A tryptophan in a surface loop is the most distinctive residue of this site on an SGNH/GDSL hydrolase family protein from Micromonosporaceae. Nearby runs a helix that carries several serines, a leucine and a phenylalanine. Nothing was tested at the bench, so all structures and effects on binding described here are computed.

The target sequence: MSGRNYNQAKSGAKAADMPGQATAVVGRNADYVTILIGANDACTSSEAGMTSVAGFRASIDTALATLKSGLPNARVALISIPDVKRLWEVGKGSSSARSAWSLFGICQSLLANPTSTAAADVARRDRVRQRVVDFNAQLAQACAAYGSNCDFDDNAVFGYPFALSQVSTWDYFHPNTAGQAVLAQISYAAGHNW

The starting design, an 86-residue minibinder: QGPRRQEVEVPVDRSQPPELVKELAKEVAAMKLPPELRRQLRRWLMRQLPPEGEDARAILRARDADGPAELEVVLADGRLRLVYRR

Backbone model:
Amino acid sequence: MSGRNYNQAKSGAKAADMPGQATAVVGRNADYVTILIGANDACTSSEAGMTSVAGFRASIDTALATLKSGLPNARVALISIPDVKRLWEVGKGSSSARSAWSLFGICQSLLANPTSTAAADVARRDRVRQRVVDFNAQLAQACAAYGSNCDFDDNAVFGYPFALSQVSTWDYFHPNTAGQAVLAQISYAAGHNW
Amino acid sequence: QGPRRQEVEVPVDRSQPPELVKELAKEVAAMKLPPELRRQLRRWLMRQLPPEGEDARAILRARDADGPAELEVVLADGRLRLVYRR
Repeated sequence: MSGRNYNQAKSGAKAADMPGQATAVVGRNADYVTILIGANDACTSSEAGMTSVAGFRASIDTALATLKSGLPNARVALISIPDVKRLWEVGKGSSSARSAWSLFGICQSLLANPTSTAAADVARRDRVRQRVVDFNAQLAQACAAYGSNCDFDDNAVFGYPFALSQVSTWDYFHPNTAGQAVLAQISYAAGHNW
Repeated sequence: QGPRRQEVEVPVDRSQPPELVKELAKEVAAMKLPPELRRQLRRWLMRQLPPEGEDARAILRARDADGPAELEVVLADGRLRLVYRR
């Protein structure tokens, strides 16, 4: 069986955008839906601006309920959020990466003061990473509650050790072609384990 | 005390993105743009600087507690020109 694949990741999108996107996917009668969302809920202008875990889950639950009601036979692949602290780890030693992060205001909740080893900065980065871990736990739980037509990637994307060579040299944040290929491979594996 | 004005012009070599971005980061930081103008500039640059981008001009506007602020951005003839006024 071949079917339509709808990736619901657009630049800048947050989990709160997902209910509307789910409605659009229902209108297109998709057979297969891939959801990769949540990086921007942790990658914010400041730590305080991160989406709450409860708010994140509520948005995902609303989107999944819409899909289940409107496309009860469609397969859903729910993909874990990348480890955003890995981006800091591989890029902090690059003056080019630090310049791009500063110029574009990239993910300042995590990437502010990127060379600092002060205890407050270390703790802040760890809290942002923990929020991603918590979001991924919510994705796993939401997928299990959805039932047998939802597969979670078992944190395959979160656990993937992305390298700096897999991000764009324009912003040192978005995946380049190589990074997108990795995401596609992991997403395909999650959706075709049936 | 009249309006403050800052101007910078940067040669654009799209074959050298890290070098271009480093120079721009330095010059933009020196301008001390309000957060909203910096956000608008980020979005504009991400659209226009990569190889598929085109020469373009924009006037970006924001308002904060200190009043209105404006950033004119021109990408043309292999150069990026920024003129900040507030």

The binder met the target with two helices and their neighboring loops. Every mutation below is in the binder. The target residues involved lie in the stretches S95 to I106 and S168 to H174.

## Variant 1: R42M and P50T

The predicted outcome of R42M with P50T was a large loss in engagement of the target. R42, in the binder's second helix, had rested against target F104, and P50, in the following loop, against W170. The variant could not be placed reliably, so its contacts were unknown and neither mutation could be singled out. The starting design was kept.

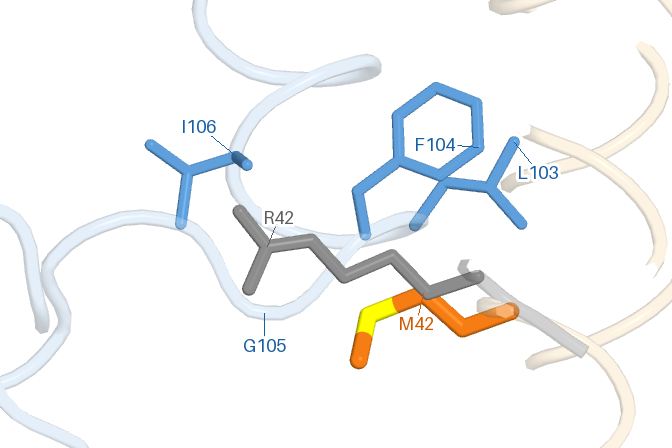
R42M near target L103, F104, G105 and I106, with the old side chain gray, the new one orange and target residues blue. The close-ups each come from a single predicted structure, whose polar contacts are dashed; the text goes by what most predictions agree on, which may be fewer bonds.

## Variant 2: P17M and L20W

P17M with L20W probably left the binder holding the target far less tightly. Both positions lie in the first helix, where P17 had touched target T169 and W170, and L20 had touched W170. No dependable complex emerged. Two larger side chains may have crowded the tryptophan, and the pair was dropped.

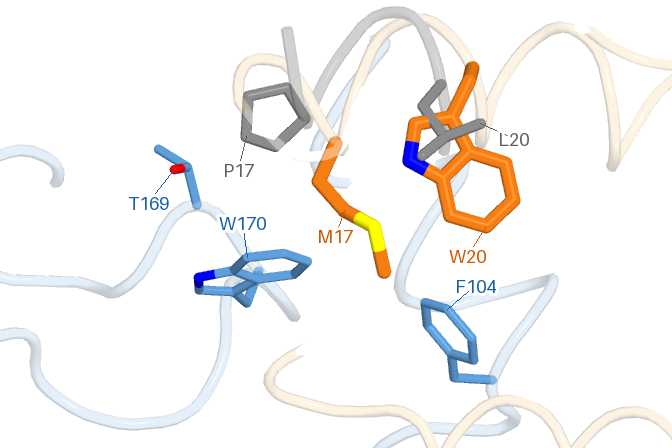
P17M and L20W beside target F104, T169 and W170.

## Variant 3: R14K and A25Y

The modelled interaction of the R14K and A25Y variant lost much of its strength. Loop residue R14 had lain against target W170, and A25, in the first helix, against S99. The variant's placement was uncertain. Lysine keeps arginine's charge, whereas tyrosine adds a whole ring to alanine, making A25Y the likelier but unproven cause.

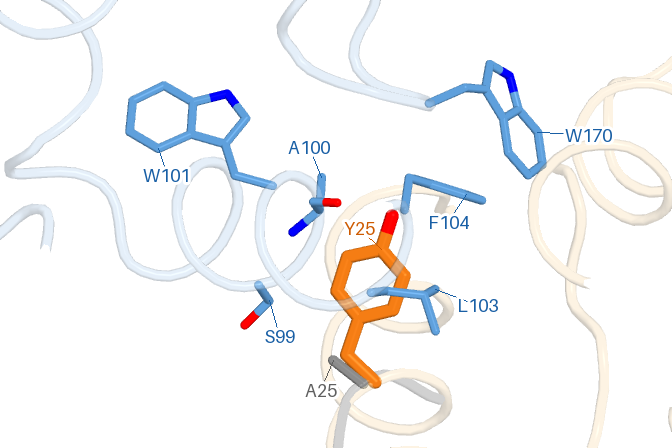
A25Y, with the variant laid onto the earlier design's pose, near target S99, A100, L103 and F104.

## Variant 4: K22Q and M46D

K22Q and M46D together strongly disfavored predicted binding. K22, in the first helix, had hydrogen-bonded to target S95 and touched S96 and S99. M46, in the second, had contacted F104 and D171. No reliable structure resulted, but an aspartate would plausibly sit poorly between an aromatic ring and another negative charge.

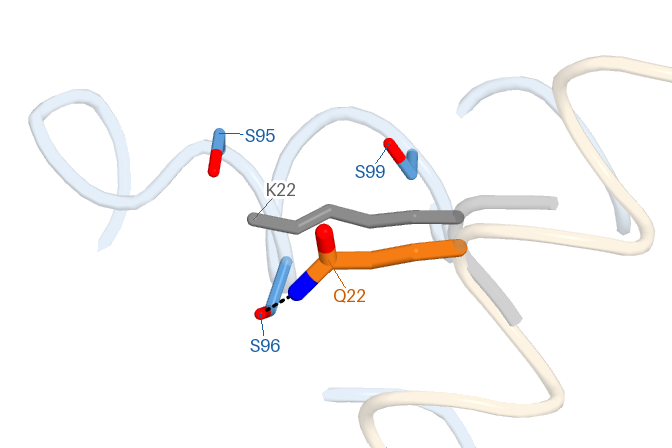
K22Q beside target S95, S96 and S99.

## Variant 5: K22E and E23R

Introducing K22E and E23R left predicted binding about the same. E22 kept the hydrogen bond to target S95 and added bonds to S96, including its backbone. Position 23 made no lasting contact as either residue. Serine hydroxyls can both donate and accept hydrogen bonds, which may explain why either charge was accommodated at position 22. The extra bonds brought no clear gain, and the starting design remained the best design so far.

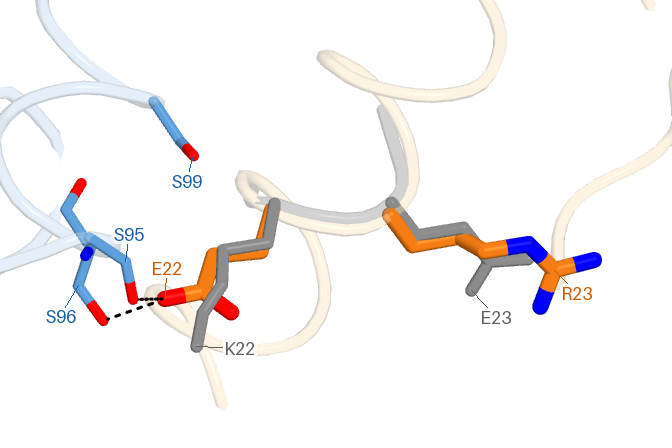
K22E and E23R, shown with target S95, S96 and S99.

## Variant 6: P17R

Following P17R, the target was predicted to be bound less well. The arginine gave up proline's contact with T169, reached F104 and hydrogen-bonded to the backbone of W170. Elsewhere, binder R14 lost target W170, L45 lost F104 and M46 lost D171. The new bond apparently did not repay these losses, so proline stayed.

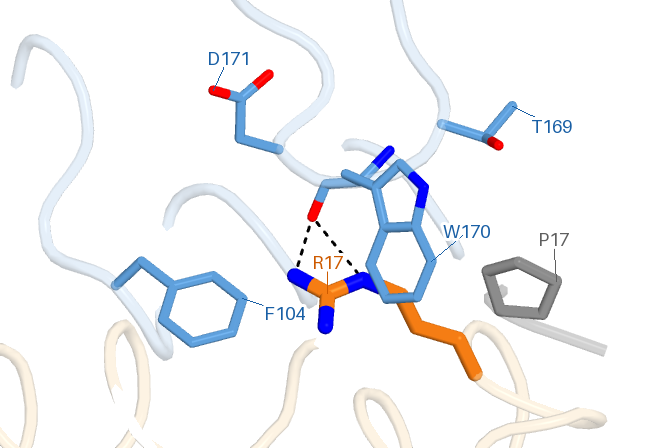
P17R among target F104, T169, W170 and D171.

## Variant 7: L24F

The computed outcome of L24F was a large loss of binding. L24, in the first helix, had met target L103, leucine against leucine. The variant had no trustworthy placement. Phenylalanine is also hydrophobic, so its larger, rigid shape was the probable difficulty.

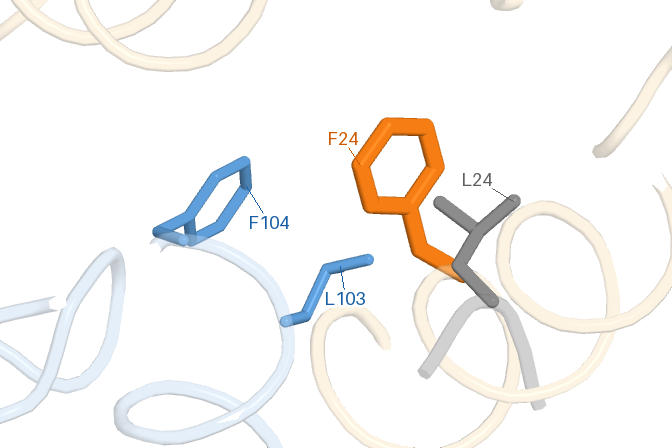
L24F next to target L103 and F104.

## Variant 8: A25L

A25L was expected to leave the binder attached far more loosely. Alanine's methyl group had sat against target S99, and with leucine the complex could not be modelled with confidence. Together with the tyrosine of variant 3, this suggested that the helices approached too closely here for a large side chain.

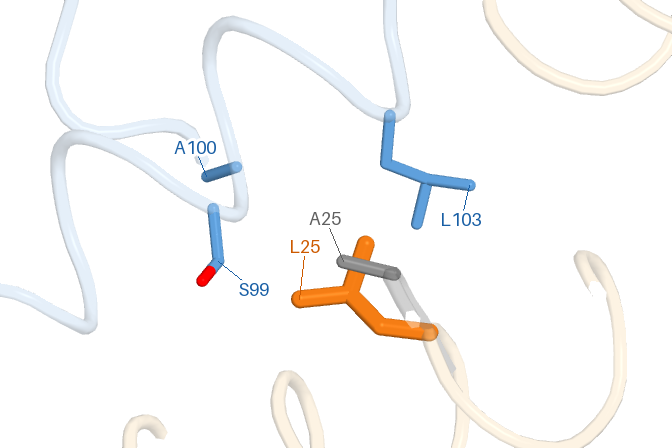
A25L facing target S99, A100 and L103.

## Variant 9: R42M

With R42M alone, the predicted interaction was far weaker than that of the best design so far, and again no reliable structure emerged. This mutation was therefore enough to account for variant 1, leaving the effect of P50T unknown. Methionine could in principle have touched target F104 as arginine did, which hinted that the polar end of the side chain mattered.

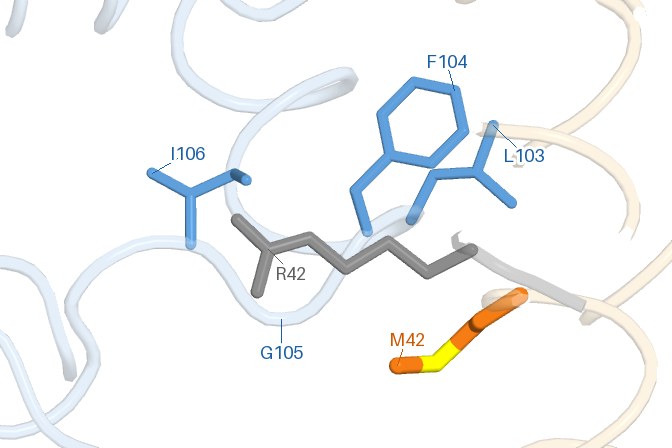
R42M on its own, near target L103, F104, G105 and I106.

## Variant 10: R42Q

R42Q favored binding in the model. Glutamine kept the contact with target F104 and added a hydrogen bond to D171. Binder L45 and M46 gained contact with W170, while R14 and P50 lost it and V28 left L103. A shorter side chain that could still form hydrogen bonds seemed to suit this polar border of a hydrophobic patch. The variant became the best design so far.

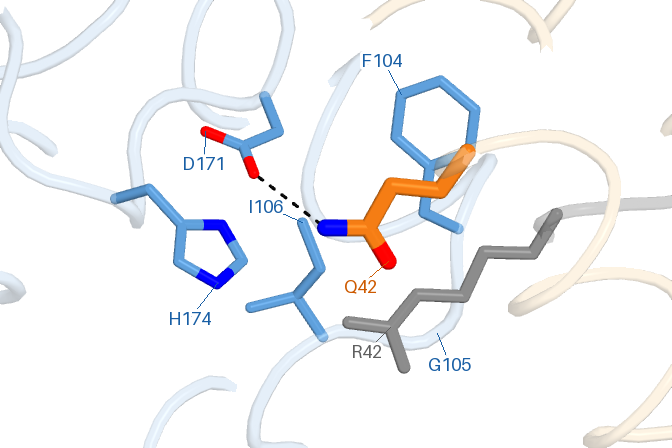
R42Q with target F104, G105, I106, D171 and H174.

## Variant 11: A29K and P50M

Adding A29K and P50M gave tighter predicted binding. Position 29, in the first helix, had no persistent target contact before or after. P50 had by now lost its contact, but M50 reached both F104 and W170. A flexible, hydrophobic methionine is well suited to fitting against two rings, making it the likelier contributor, although neither mutation was tried alone.

Binder R14 regained target W170, V28 regained L103 and V21 added S99, while R38 left F104 and L45 left W170. Q42 lost its bond to D171 and in this design bonded to the backbone of S102. Both mutations were carried forward with R42Q.

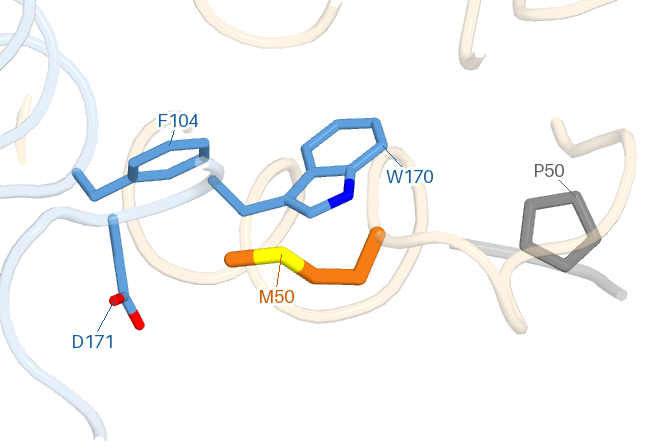
P50M, with the old binder laid onto the new pose, near target F104, W170 and D171.

## Variant 12: V28F

After V28F, the target was predicted to be bound far worse than by the best design so far. This first-helix position touched target L103 as either residue. Binder L49 gained W170, but Q42 lost G105 and M46 lost I106. The ring may have shifted the second helix, though these modest changes did not fully explain so large a loss.

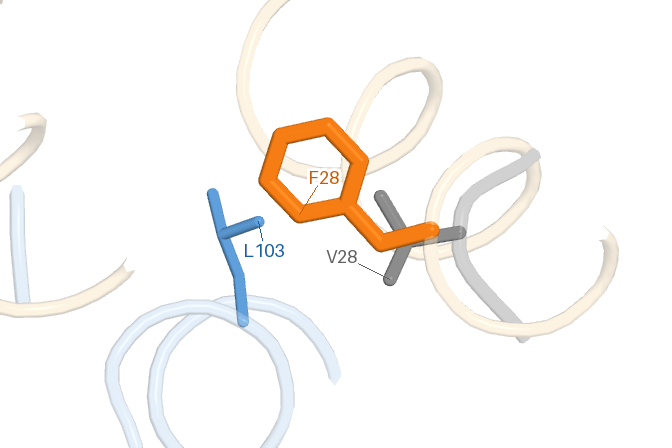
V28F against target L103.

## Variant 13: L49Y

The modelled effect of L49Y on engagement was a large loss. L49, in the second helix, had only grazed target F104 and W170, and the tyrosine variant could not be positioned reliably. Light contact evidently did not guarantee spare room, and the ring may have disturbed either the interface or the binder's own packing.

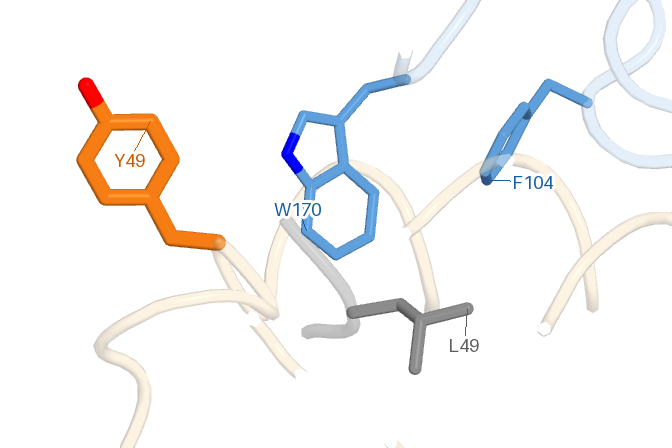
L49Y, with the variant laid onto the earlier design's pose, beside target F104 and W170.

## Variant 14: M50W

M50W probably left the binder holding the target less tightly. Tryptophan kept the contact with target W170 but exchanged F104 for D171. This supported the inference that position 50 served best when it touched both aromatic rings, and methionine was retained.

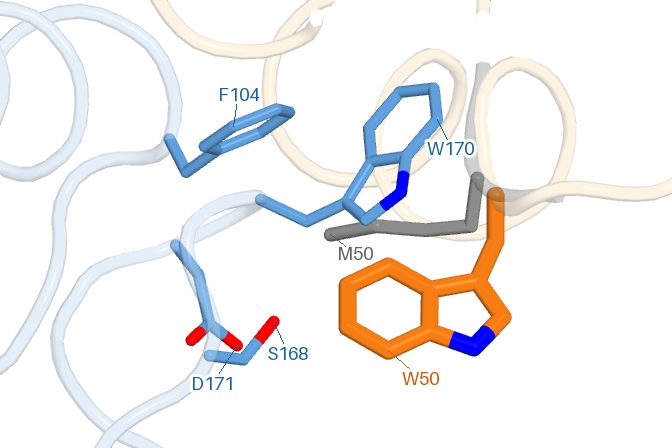
M50W near target F104, S168, W170 and D171.

## Variant 15: P17I and Q42L

The P17I and Q42L variant lost much of the predicted strength of the best design so far. P17 had touched target W170, while Q42 had bonded to the S102 backbone and lain against F104 and G105. No dependable complex was obtained. Leucine's side chain cannot make that bond, which echoed R42M, but P17I may also have contributed.

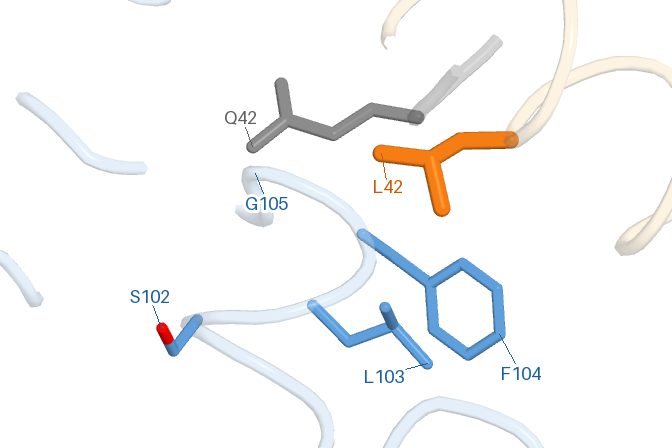
Q42L beside target S102, L103, F104 and G105.

## Variant 16: R14W and Q42W

R14W and Q42W together strongly disfavored computed binding. The variant's placement was uncertain, so it was unclear what became of R14's contact with target W170 or Q42's bond to S102. A bulky ring may not have fitted where glutamine lay close to G105, but the two effects could not be separated.

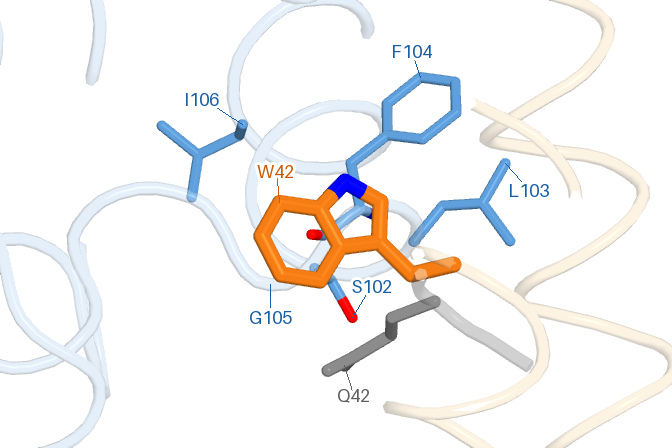
Q42W, with the variant laid onto the earlier design's pose, near target S102, L103, F104, G105 and I106.

## What the target wants from a binder

The best design overall was variant 11, carrying A29K, R42Q and P50M. It had a confidently modelled interface and was predicted to bind far better than the starting design.

Its sequence: QGPRRQEVEVPVDRSQPPELVKELAKEVKAMKLPPELRRQLQRWLMRQLMPEGEDARAILRARDADGPAELEVVLADGRLRLVYRR

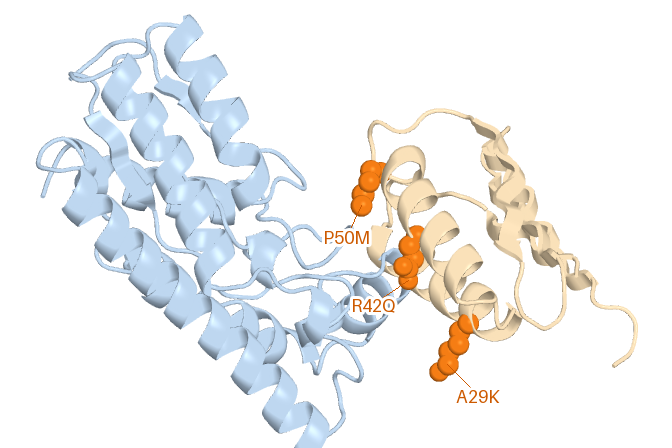
The whole final complex, with the target pale blue, the binder pale orange and the side chains that differ from the start as orange spheres.

The predictions favored a close, largely hydrophobic fit around target L103, F104 and W170. Binder V21, L24, V28, L45 and M46 covered the first two, while R14, P17, L20 and P51 surrounded the tryptophan. A flexible methionine at position 50 joined F104 to W170.

At the edges, the predictions favored polar side chains: glutamine at position 42, and a hydrogen-bonding residue of either charge at position 22, facing the serines. Position 25 appeared to need a small residue opposite S99. The changes to avoid were aromatic rings at positions 24, 28, 49 and 50, extra bulk at 25, arginine at 17 and, on the clearest evidence from methionine, a hydrophobic residue at 42.